# Shaping a nanobody against CheX

Our target is the chemotaxis protein CheX from a Methylococcales bacterium: MSEQLDDSIVRVCDAVMSATTSHFLVSLKIKFLSSSTDFGEINELKLRNLTAVIGMSGPVSALVAFSFDLALADHLLAIETEGLDIPADEKDFYRLDMIAETVNIVLGHCTKSLAKLGYPVGLSPPIVLEDAGKLRRPKGAVFSSISHNTSYGVLDVIFITPPDLYGENLSISE

Our binder starts as this 114-residue nanobody: QVQLVETGGGLVQPGGSLRLSCTASGFTRSIYVKTWYRQAPGKQRELVAVISSVDGEANYTDSVRGRFTISRDNTKNMVYLQMNSLKPEDTAVYYCNVIGHNSWGQGTQVTVSS

Structure prediction before any mutation:
């Protein structure tokens, strides 16, 4: 029986998780203390303080969101701006830009890995949202999220995909 | 039932080697990003190594890079951590896991002491 999970979506999720974990561990020197997942049919998802949303296209159509606690985003900004004197009235702007750059770096690694395996993926520019509240499930979409706990706060990585990619062979809609 | 069983820990002298093994069973998917964590006395559990199920790329925290090697055998649901040039600072309980799973095995104790 060839009733496999949709290998394309599973490989994309795996690639994003691996690239995220590796970037935080290697480049940012931020350790993940634990990670957890939330699957199923969720009508809304609470977003954290800063969220970058990116469209993916190719073998899989998906939206990927990276949602950061403010303290984690501030720590990332401190890393990026080490040795720079950032005026206090410009900090919000640099924080938004830093979130977008972080996500571009992670997903850039992800697309390289996927292309080597024959899964070329296109990315939209990220859209960064501040304190957006909740993301309501679009009709026909499926939410999957992975929460990474760090000493500085939580990062959620959220996948939003059409349900026909997760057909009856996936347990995500439970 | 998901089960994570770590083995291979022990007492070694500085500069010694150990190989940890982990059986990860009960997962419904065959593709998982596999990890090793460690927890030293009085400290938080921390990620030490990760291996991608997509392309097999491995990454490590700076304190173990060049000394530790994570590997996997997907056909047997095994993950390994080869630890060389061990230091007293590596003393900890070591846990395997997969990304997104928030339950833990008992771990395996590694003690590096002269």
């Amino acid at each position: 029986m060839s009733e496999q999970l949709d290998d394309s979506i599973v490989r994309v999720c795996d690639a994003v998780m691996s690239a995220t974990t590796s970037h935080f561990l290697v480049s940012l020197k931020i350790k993940f203390l634990s990670s957890s997942t939330d699957f199923g049919e969720i009508n809304e998802l609470k977003l954290r303080n800063l969220t970058a949303v990116i469209g993916m296209s190719g073998p899989v159509s998906a939206l990927v969101a990276f949602s950061f606690d403010l303290a984690l985003a501030d720590h990332l900004l401190a890393i990026e701006t080490e040795g720079l004197d950032i005026p206090a009235d410009e900090k919000d702007f640099y924080r938004l830009d830093m979130i977008a750059e972080t996500v571009n770096i992670v997903l850039g690694h992800c697309t390289k890995s996927l292309a080597k395996l024959g899964y070329p993926v296109g990315l939209s520019p990220p859209i960064v949202l501040e304190d957006a509240g909740k993301l309501r499930r679009p009709k026909g979409a499926v939410f999957s999220s992975i929460s990474h706990n760090t000493s500085y706060g939580v990062l959620d990585v959220i996948f939003i995909t059409p349900p026909d990619l997760y057909g009856e062979n996936l347990s995500i809609s439970e | 039932q998901v089960q994570l069983v770590e083995t291979g820990g022990g007492l070694v002298q500085p500069g010694g080697s150990l190989r940890l093994s982990c059986t990860a069973s009960g997962f419904t998917r065959s593709i998982y990003v596999k990890t090793w964590y460690r927890q030293a006395p009085g400290k938080q559990r921390e990620l030490v190594a990760v291996i991608s199920s997509v392309d097999g790329e491995a990454n490590y925290t700076d304190s173990v890079r060049g000394r530790f090697t994570i590997s996997r055998d997907n056909t047997k649901n095994m993950v390994y951590l080869q630890m060389n040039s061990l230091k007293p600072e590596d003393t900890a309980v070591y846990y395997c896991n997969v990304i997104g799973h928030n339950s833990w095995g008992q771990g395996t104790q590694v003690t590096v002491s002269s």

Every structure and binding effect here is computed; none is measured. Numbering runs sequentially along each chain, with no antibody scheme.

Let's look at the site. The nanobody's CDR1 and CDR2 loops meet a helical face of CheX, from D14 to V26, with CDR2 also reaching target S113 and L117. CDR3 lies along a neighbouring strand at target S36 and T37. Even the framework joins in, pairing its E46 and D62 with target K31 and K29.

Each design mutates the best one so far, which we call the parent sequence.

## 1. V50Q and E57F

With these CDR2 mutations, the binder is likely far looser than the parent sequence. Binder V50 originally rests against target T21, while E57 has no steady partner. The mutant cannot be placed reliably. Burying a polar glutamine may be costly, but we cannot separate the two mutations.

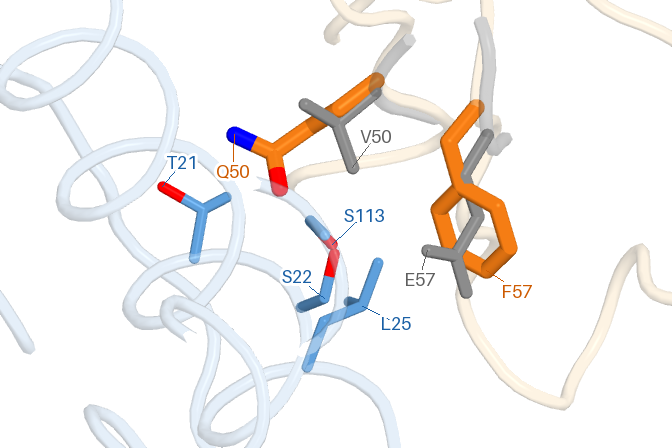
V50Q and E57F laid onto the parent pose, with old side chains gray, new ones orange, and target T21, S22, L25 and S113 blue. The close-ups each come from a single predicted structure, whose polar contacts are dashed; only those that persist from model to model count as bonds in the text.

## 2. S52D and H101F

With S52D in CDR2 and H101F in CDR3, predicted binding weakens. The original residues only graze target S18 and S35, respectively. No dependable pose emerges for their replacements, so the contacts leave this loss unexplained.

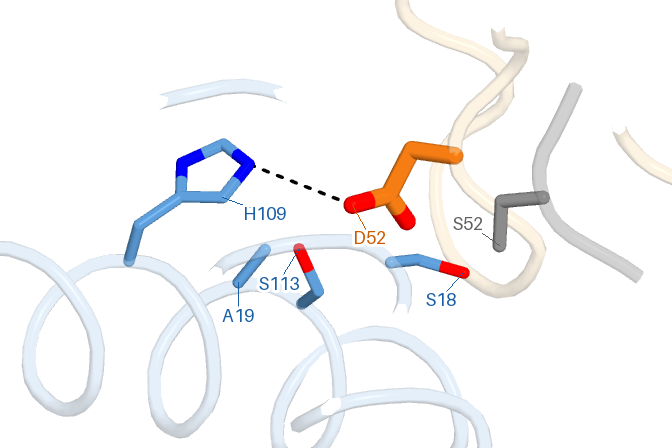
S52D beside target S18, A19, H109 and S113.

## 3. Y32I and N102I

Here is the call for Y32I and N102I: modelled binding is sharply down. In the parent, Y32 brushes target D14 and N102 lies against target S36. Isoleucine may suit these polar neighbours poorly, though the mutant's placement is too uncertain to tell.

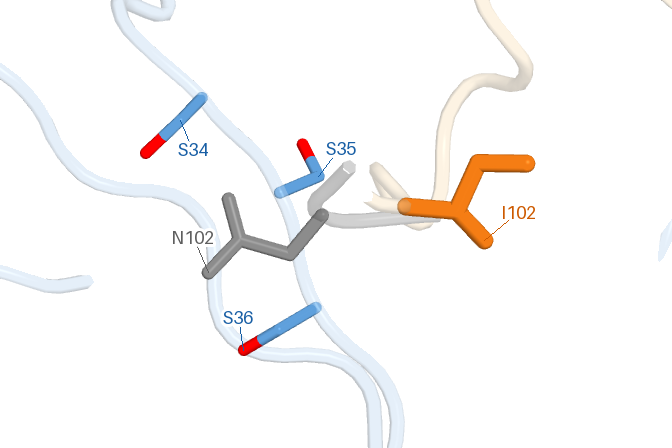
N102I laid onto the parent pose near target S34, S35 and S36.

## 4. R29S and Y32N

For this CDR1 pair, we compute tighter binding. Binder position 29 has no steady contact before or after. Position 32, however, goes from skimming target D14 to a backbone hydrogen bond with it, and binder I31 gains packing against target C13. Smaller side chains may let the loop settle closer. We carry both mutations forward.

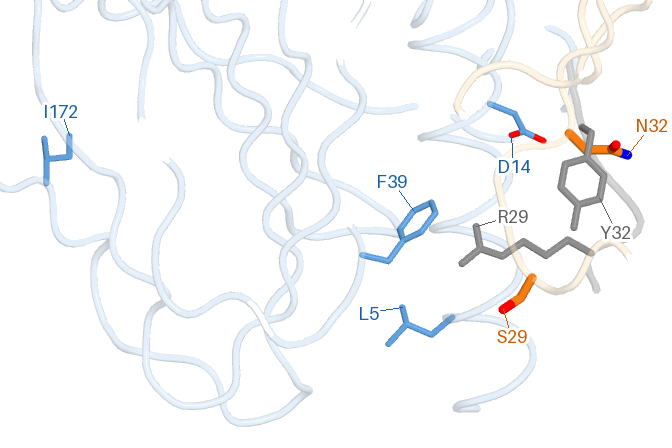
R29S and Y32N with target L5, D14, F39 and I172.

## 5. S30D and G100A

Incorporating S30D and G100A is expected to reduce affinity greatly. Binder S30 has no regular partner, but G100 hydrogen-bonds through its backbone to target S35 and T37. The mutant has no convincing pose. Even a methyl group might disturb that close approach to the strand, although the new aspartate could also be responsible.

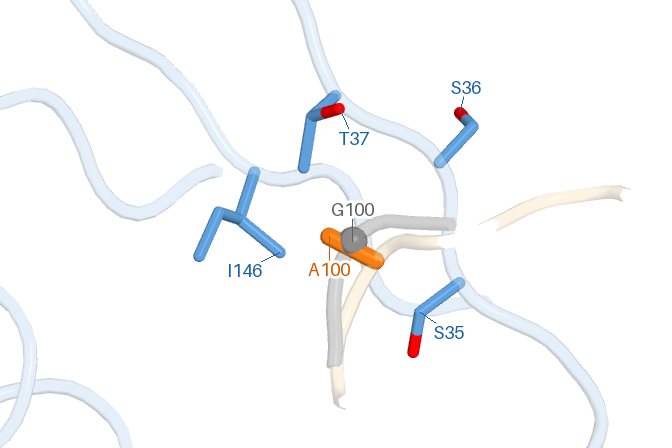
G100A beside target S35, S36, T37 and I146.

## 6. S30R

S30R likely makes the binder tighter than the parent sequence. Where serine had no lasting contact, arginine forms a salt bridge with target D6, hydrogen-bonds to its backbone, and packs against target D6 and V10. A long, positively charged side chain plausibly suits this acidic spot, outweighing binder V33's lost packing with target S18. We keep R30.

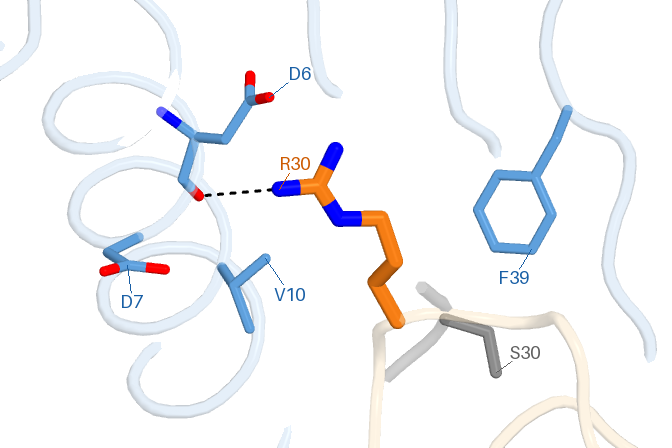
S30R with target D6, D7, V10 and F39.

## 7. S52Y and I99N

With S52Y and I99N, predicted binding weakens greatly. Binder I99 normally nestles against target M17, T21 and I146, a largely nonpolar patch, while S52 grazes target S18. Now the nanobody sits differently, with Y52 against target E101 and I105, and N99 against target D97. Losing a hydrophobic anchor, adding bulk, or both may undo the original fit.

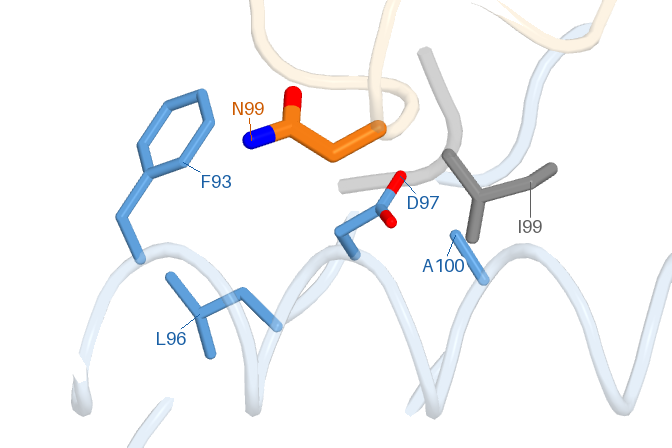
I99N, with the old binder laid onto the new pose, near target F93, L96, D97 and A100.

## 8. S29L and D55Y

The prediction for S29L and D55Y: binding is far down. Binder L29 turns a glancing contact with target F39 into packing, while position 55 trades a hydrogen bond to target S113 for packing against target A15. Binder L47 and S52 gain contacts too, but R30 loses its salt bridge to target D6, and N32 its backbone bond to target D14. Apparently the gains do not repay those polar losses.

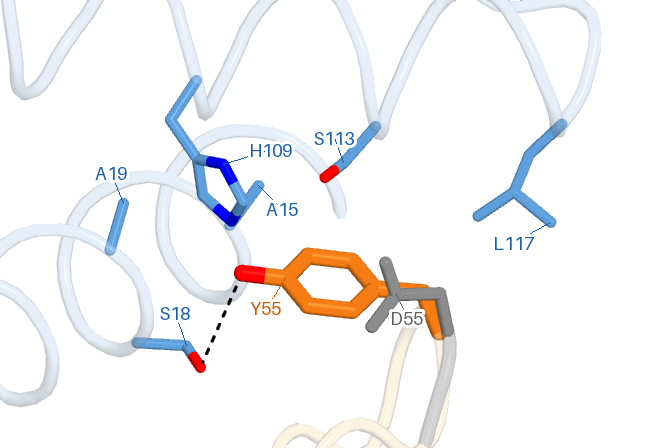
D55Y among target A15, S18, S113 and L117.

## 9. H101P

For H101P, we compute much weaker binding. Histidine hardly touches target S35, yet with proline no trustworthy pose remains. Proline restricts the backbone and removes its amide hydrogen, so it may distort CDR3 right beside the strand-binding G100.

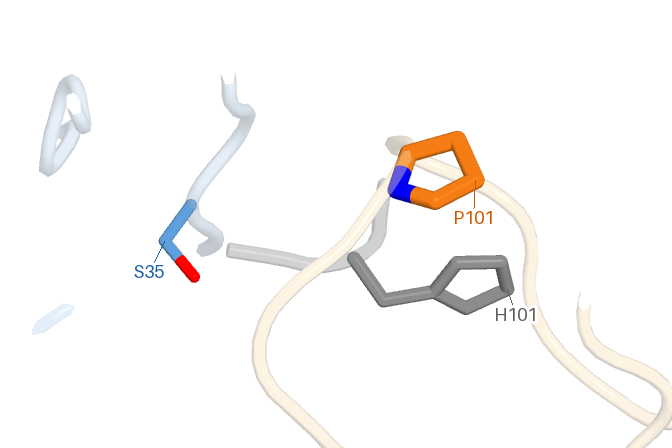
H101P laid onto the parent pose beside target S35.

## 10. R30W and I99N

Incorporating R30W and I99N is predicted to cut affinity sharply. We give up the charge that pairs with target D6 and the hydrocarbon that covers target M17, T21 and I146. Either loss could matter, and we cannot say where the replacements sit.

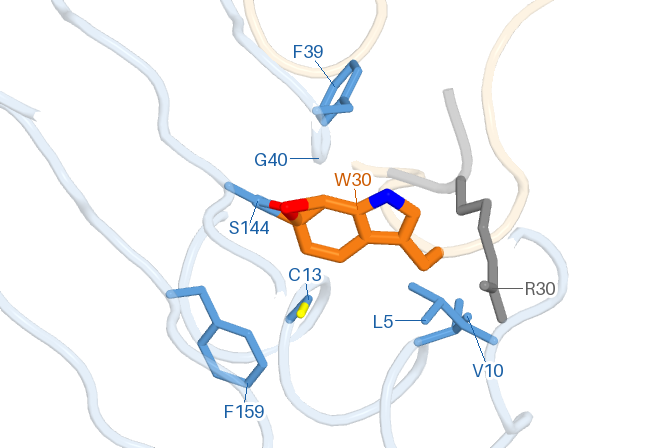
R30W near target V10, C13, F39 and S144.

## 11. I31T and N59S

With I31T and N59S, the binder is likely tighter than the parent sequence. Binder I31 packs against target C13 and I146, whereas threonine only brushes target D14, M17 and I146. In CDR2, S59 preserves the hydrogen bond and packing with target S22 but lets go of target V26.

Elsewhere, binder S53 gains packing against target D14. R30 loses its salt bridge to target D6 and its packing with V10, and now hydrogen-bonds to target S144. These contacts do not readily explain the gain. Both mutations go forward.

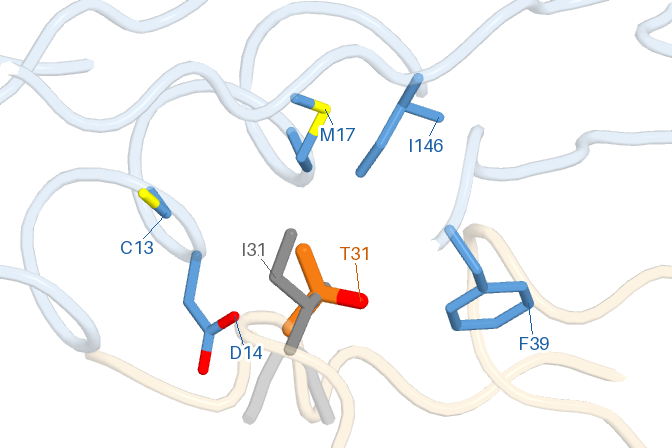
I31T with target C13, D14, M17, F39 and I146.

## 12. R30E and I99R

With R30E and I99R, modelled binding weakens severely. One mutation reverses the charge of the residue bonding to target S144; the other brings charge to the patch around target M17 and I146. Burying arginine there is probably costly, but we have no reliable pose to check.

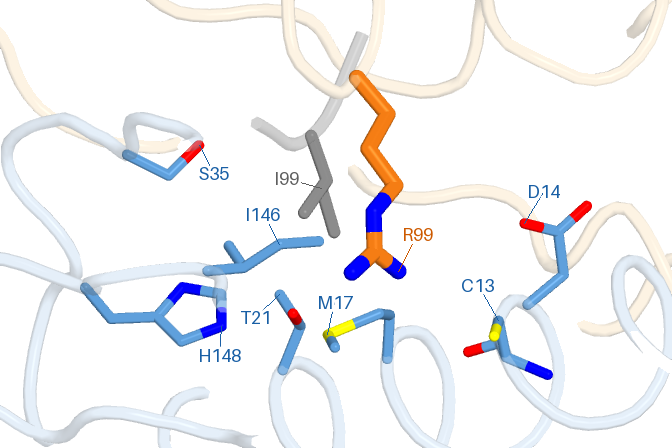
I99R laid onto the parent pose near target M17, T21, I146 and H148.

## 13. N102L

Here is the call for N102L: expected binding is steeply down. Binder N102 rests against target S36, and the leucine version finds no clear placement. Leucine is similar in size but nonpolar. Together with design 3, this suggests that the polar amide matters, whether for the interface or for the loop's shape.

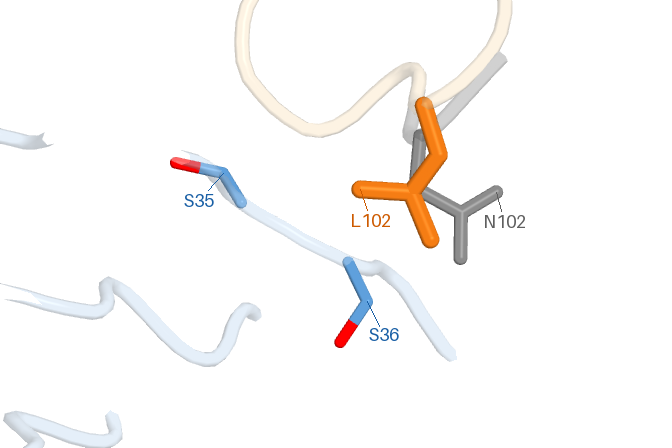
N102L beside target S35 and S36.

## 14. S59N and I99L

For S59N and I99L, computed binding is weaker. Restoring binder N59 recovers contact with target V26. L99 keeps isoleucine's partners and adds target H148, but neighbouring G100 loses some backbone hydrogen bonding to target S35 and T37. Leucine's different branching may nudge CDR3, though the reversion could contribute too.

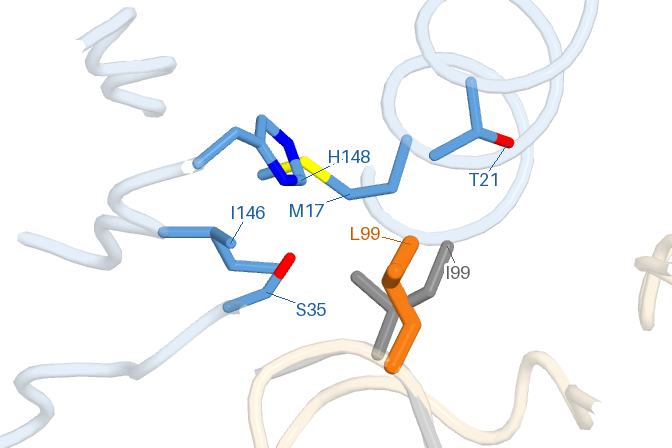
I99L among target M17, T21, S35, I146 and H148.

## 15. V33R and S52R

Incorporating V33R and S52R is expected to lower affinity greatly. Binder V33 sits against target D14 and S18, and S52 just reaches that same serine. Two arginines may be too bulky for this stretch of helix, although the mutant yields no credible pose to confirm it.

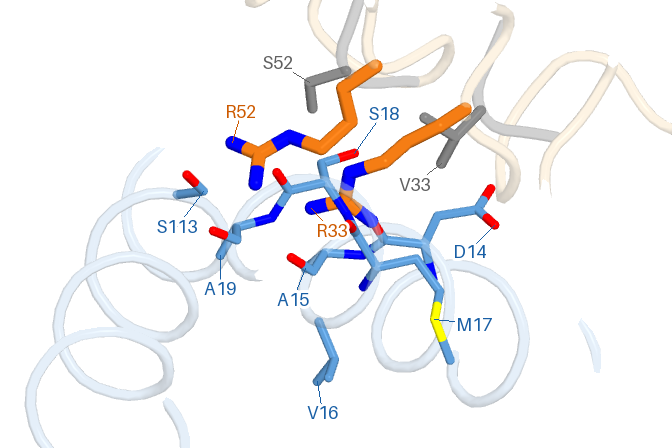
V33R and S52R laid onto the parent pose near target D14, M17, S18 and S113.

## 16. R30T

R30T likely leaves the binder far looser than the parent sequence. Arginine's hydrogen bond to target S144 gives way to faint contacts with target V10, C13, D14 and F39. Binder L47 and S53 also lose packing against target L25 and D14, respectively. Threonine seems to lack the reach or charge this position needs.

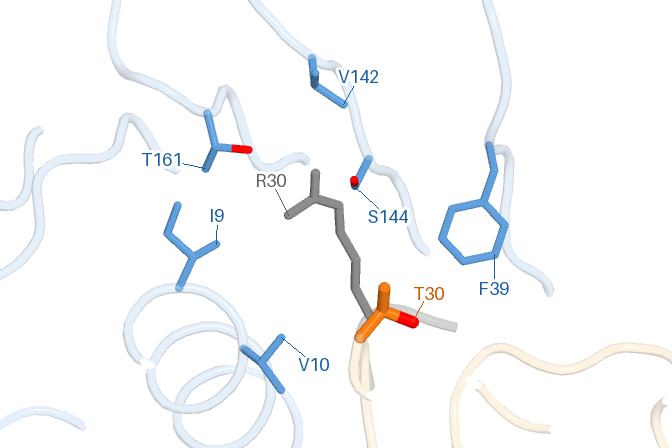
R30T near target V10, F39, V142 and S144.

## 17. E57Q and G100F

With E57Q and G100F, predicted binding falls a long way. In the parent, E57 forms a salt bridge with target K116, and G100's backbone holds target S35 and T37. Glutamine removes the charge, and phenylalanine may crowd the strand. With the mutant's pose unresolved, either could be responsible.

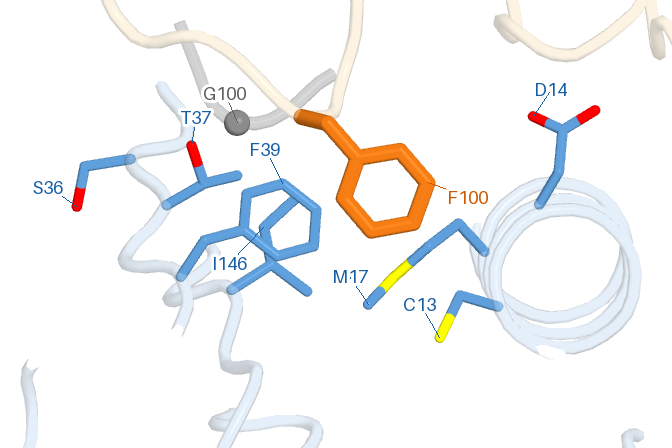
G100F among target M17, S36, T37, F39 and I146.

## 18. S53A

The call for S53A: predicted binding is about flat. Alanine loses serine's hydrogen bond to target D14 but keeps the packing and gains a backbone bond to target S18. Binder I99 loses contact with target T21, and G100 some bonding to target T37. The changes may roughly cancel, so the hydroxyl looks dispensable. The parent sequence stays.

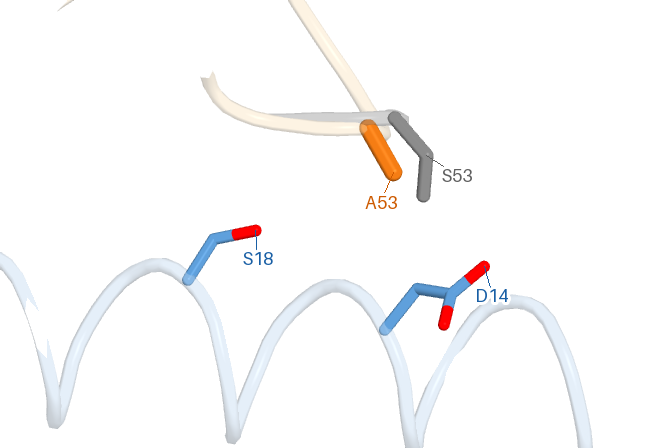
S53A beside target D14 and S18.

## What CheX wants from a binder

Our best design is number 11, carrying R29S, S30R, I31T, Y32N and N59S: QVQLVETGGGLVQPGGSLRLSCTASGFTSRTNVKTWYRQAPGKQRELVAVISSVDGEASYTDSVRGRFTISRDNTKNMVYLQMNSLKPEDTAVYYCNVIGHNSWGQGTQVTVSS

It is predicted to bind far better than the starting nanobody, with moderate confidence in the modelled interface.

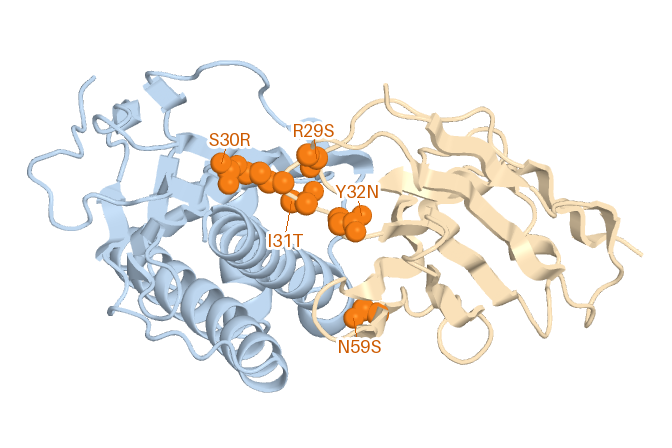
The final complex, with CheX pale blue, the nanobody pale orange, and side chains that differ from the start as orange spheres.

In CDR1, the predictions favor a long, positive arginine at 30, the only gain isolated by a single mutation. They also favor N32, with its backbone bond to target D14, though it arrives together with S29.

In CDR3, they favor the original residues: hydrophobic I99 against target M17, T21 and I146, tiny G100 along the strand, and polar N102 beside target S36.

Across the helical face, binder V33, V50 and V54 supply compact packing, S59 and D55 hydrogen-bond to target S22 and S113, and position 53 accepts serine or alanine. The binder's acidic E46, E57 and D62 pair with target K31, K116 and K29.

The predictions argue most directly against threonine at binder position 30, proline at 101 and leucine at 102. More tentatively, because those mutations come in pairs, they discourage replacing I99 or G100 and putting bulky or charged side chains at 33 or 52.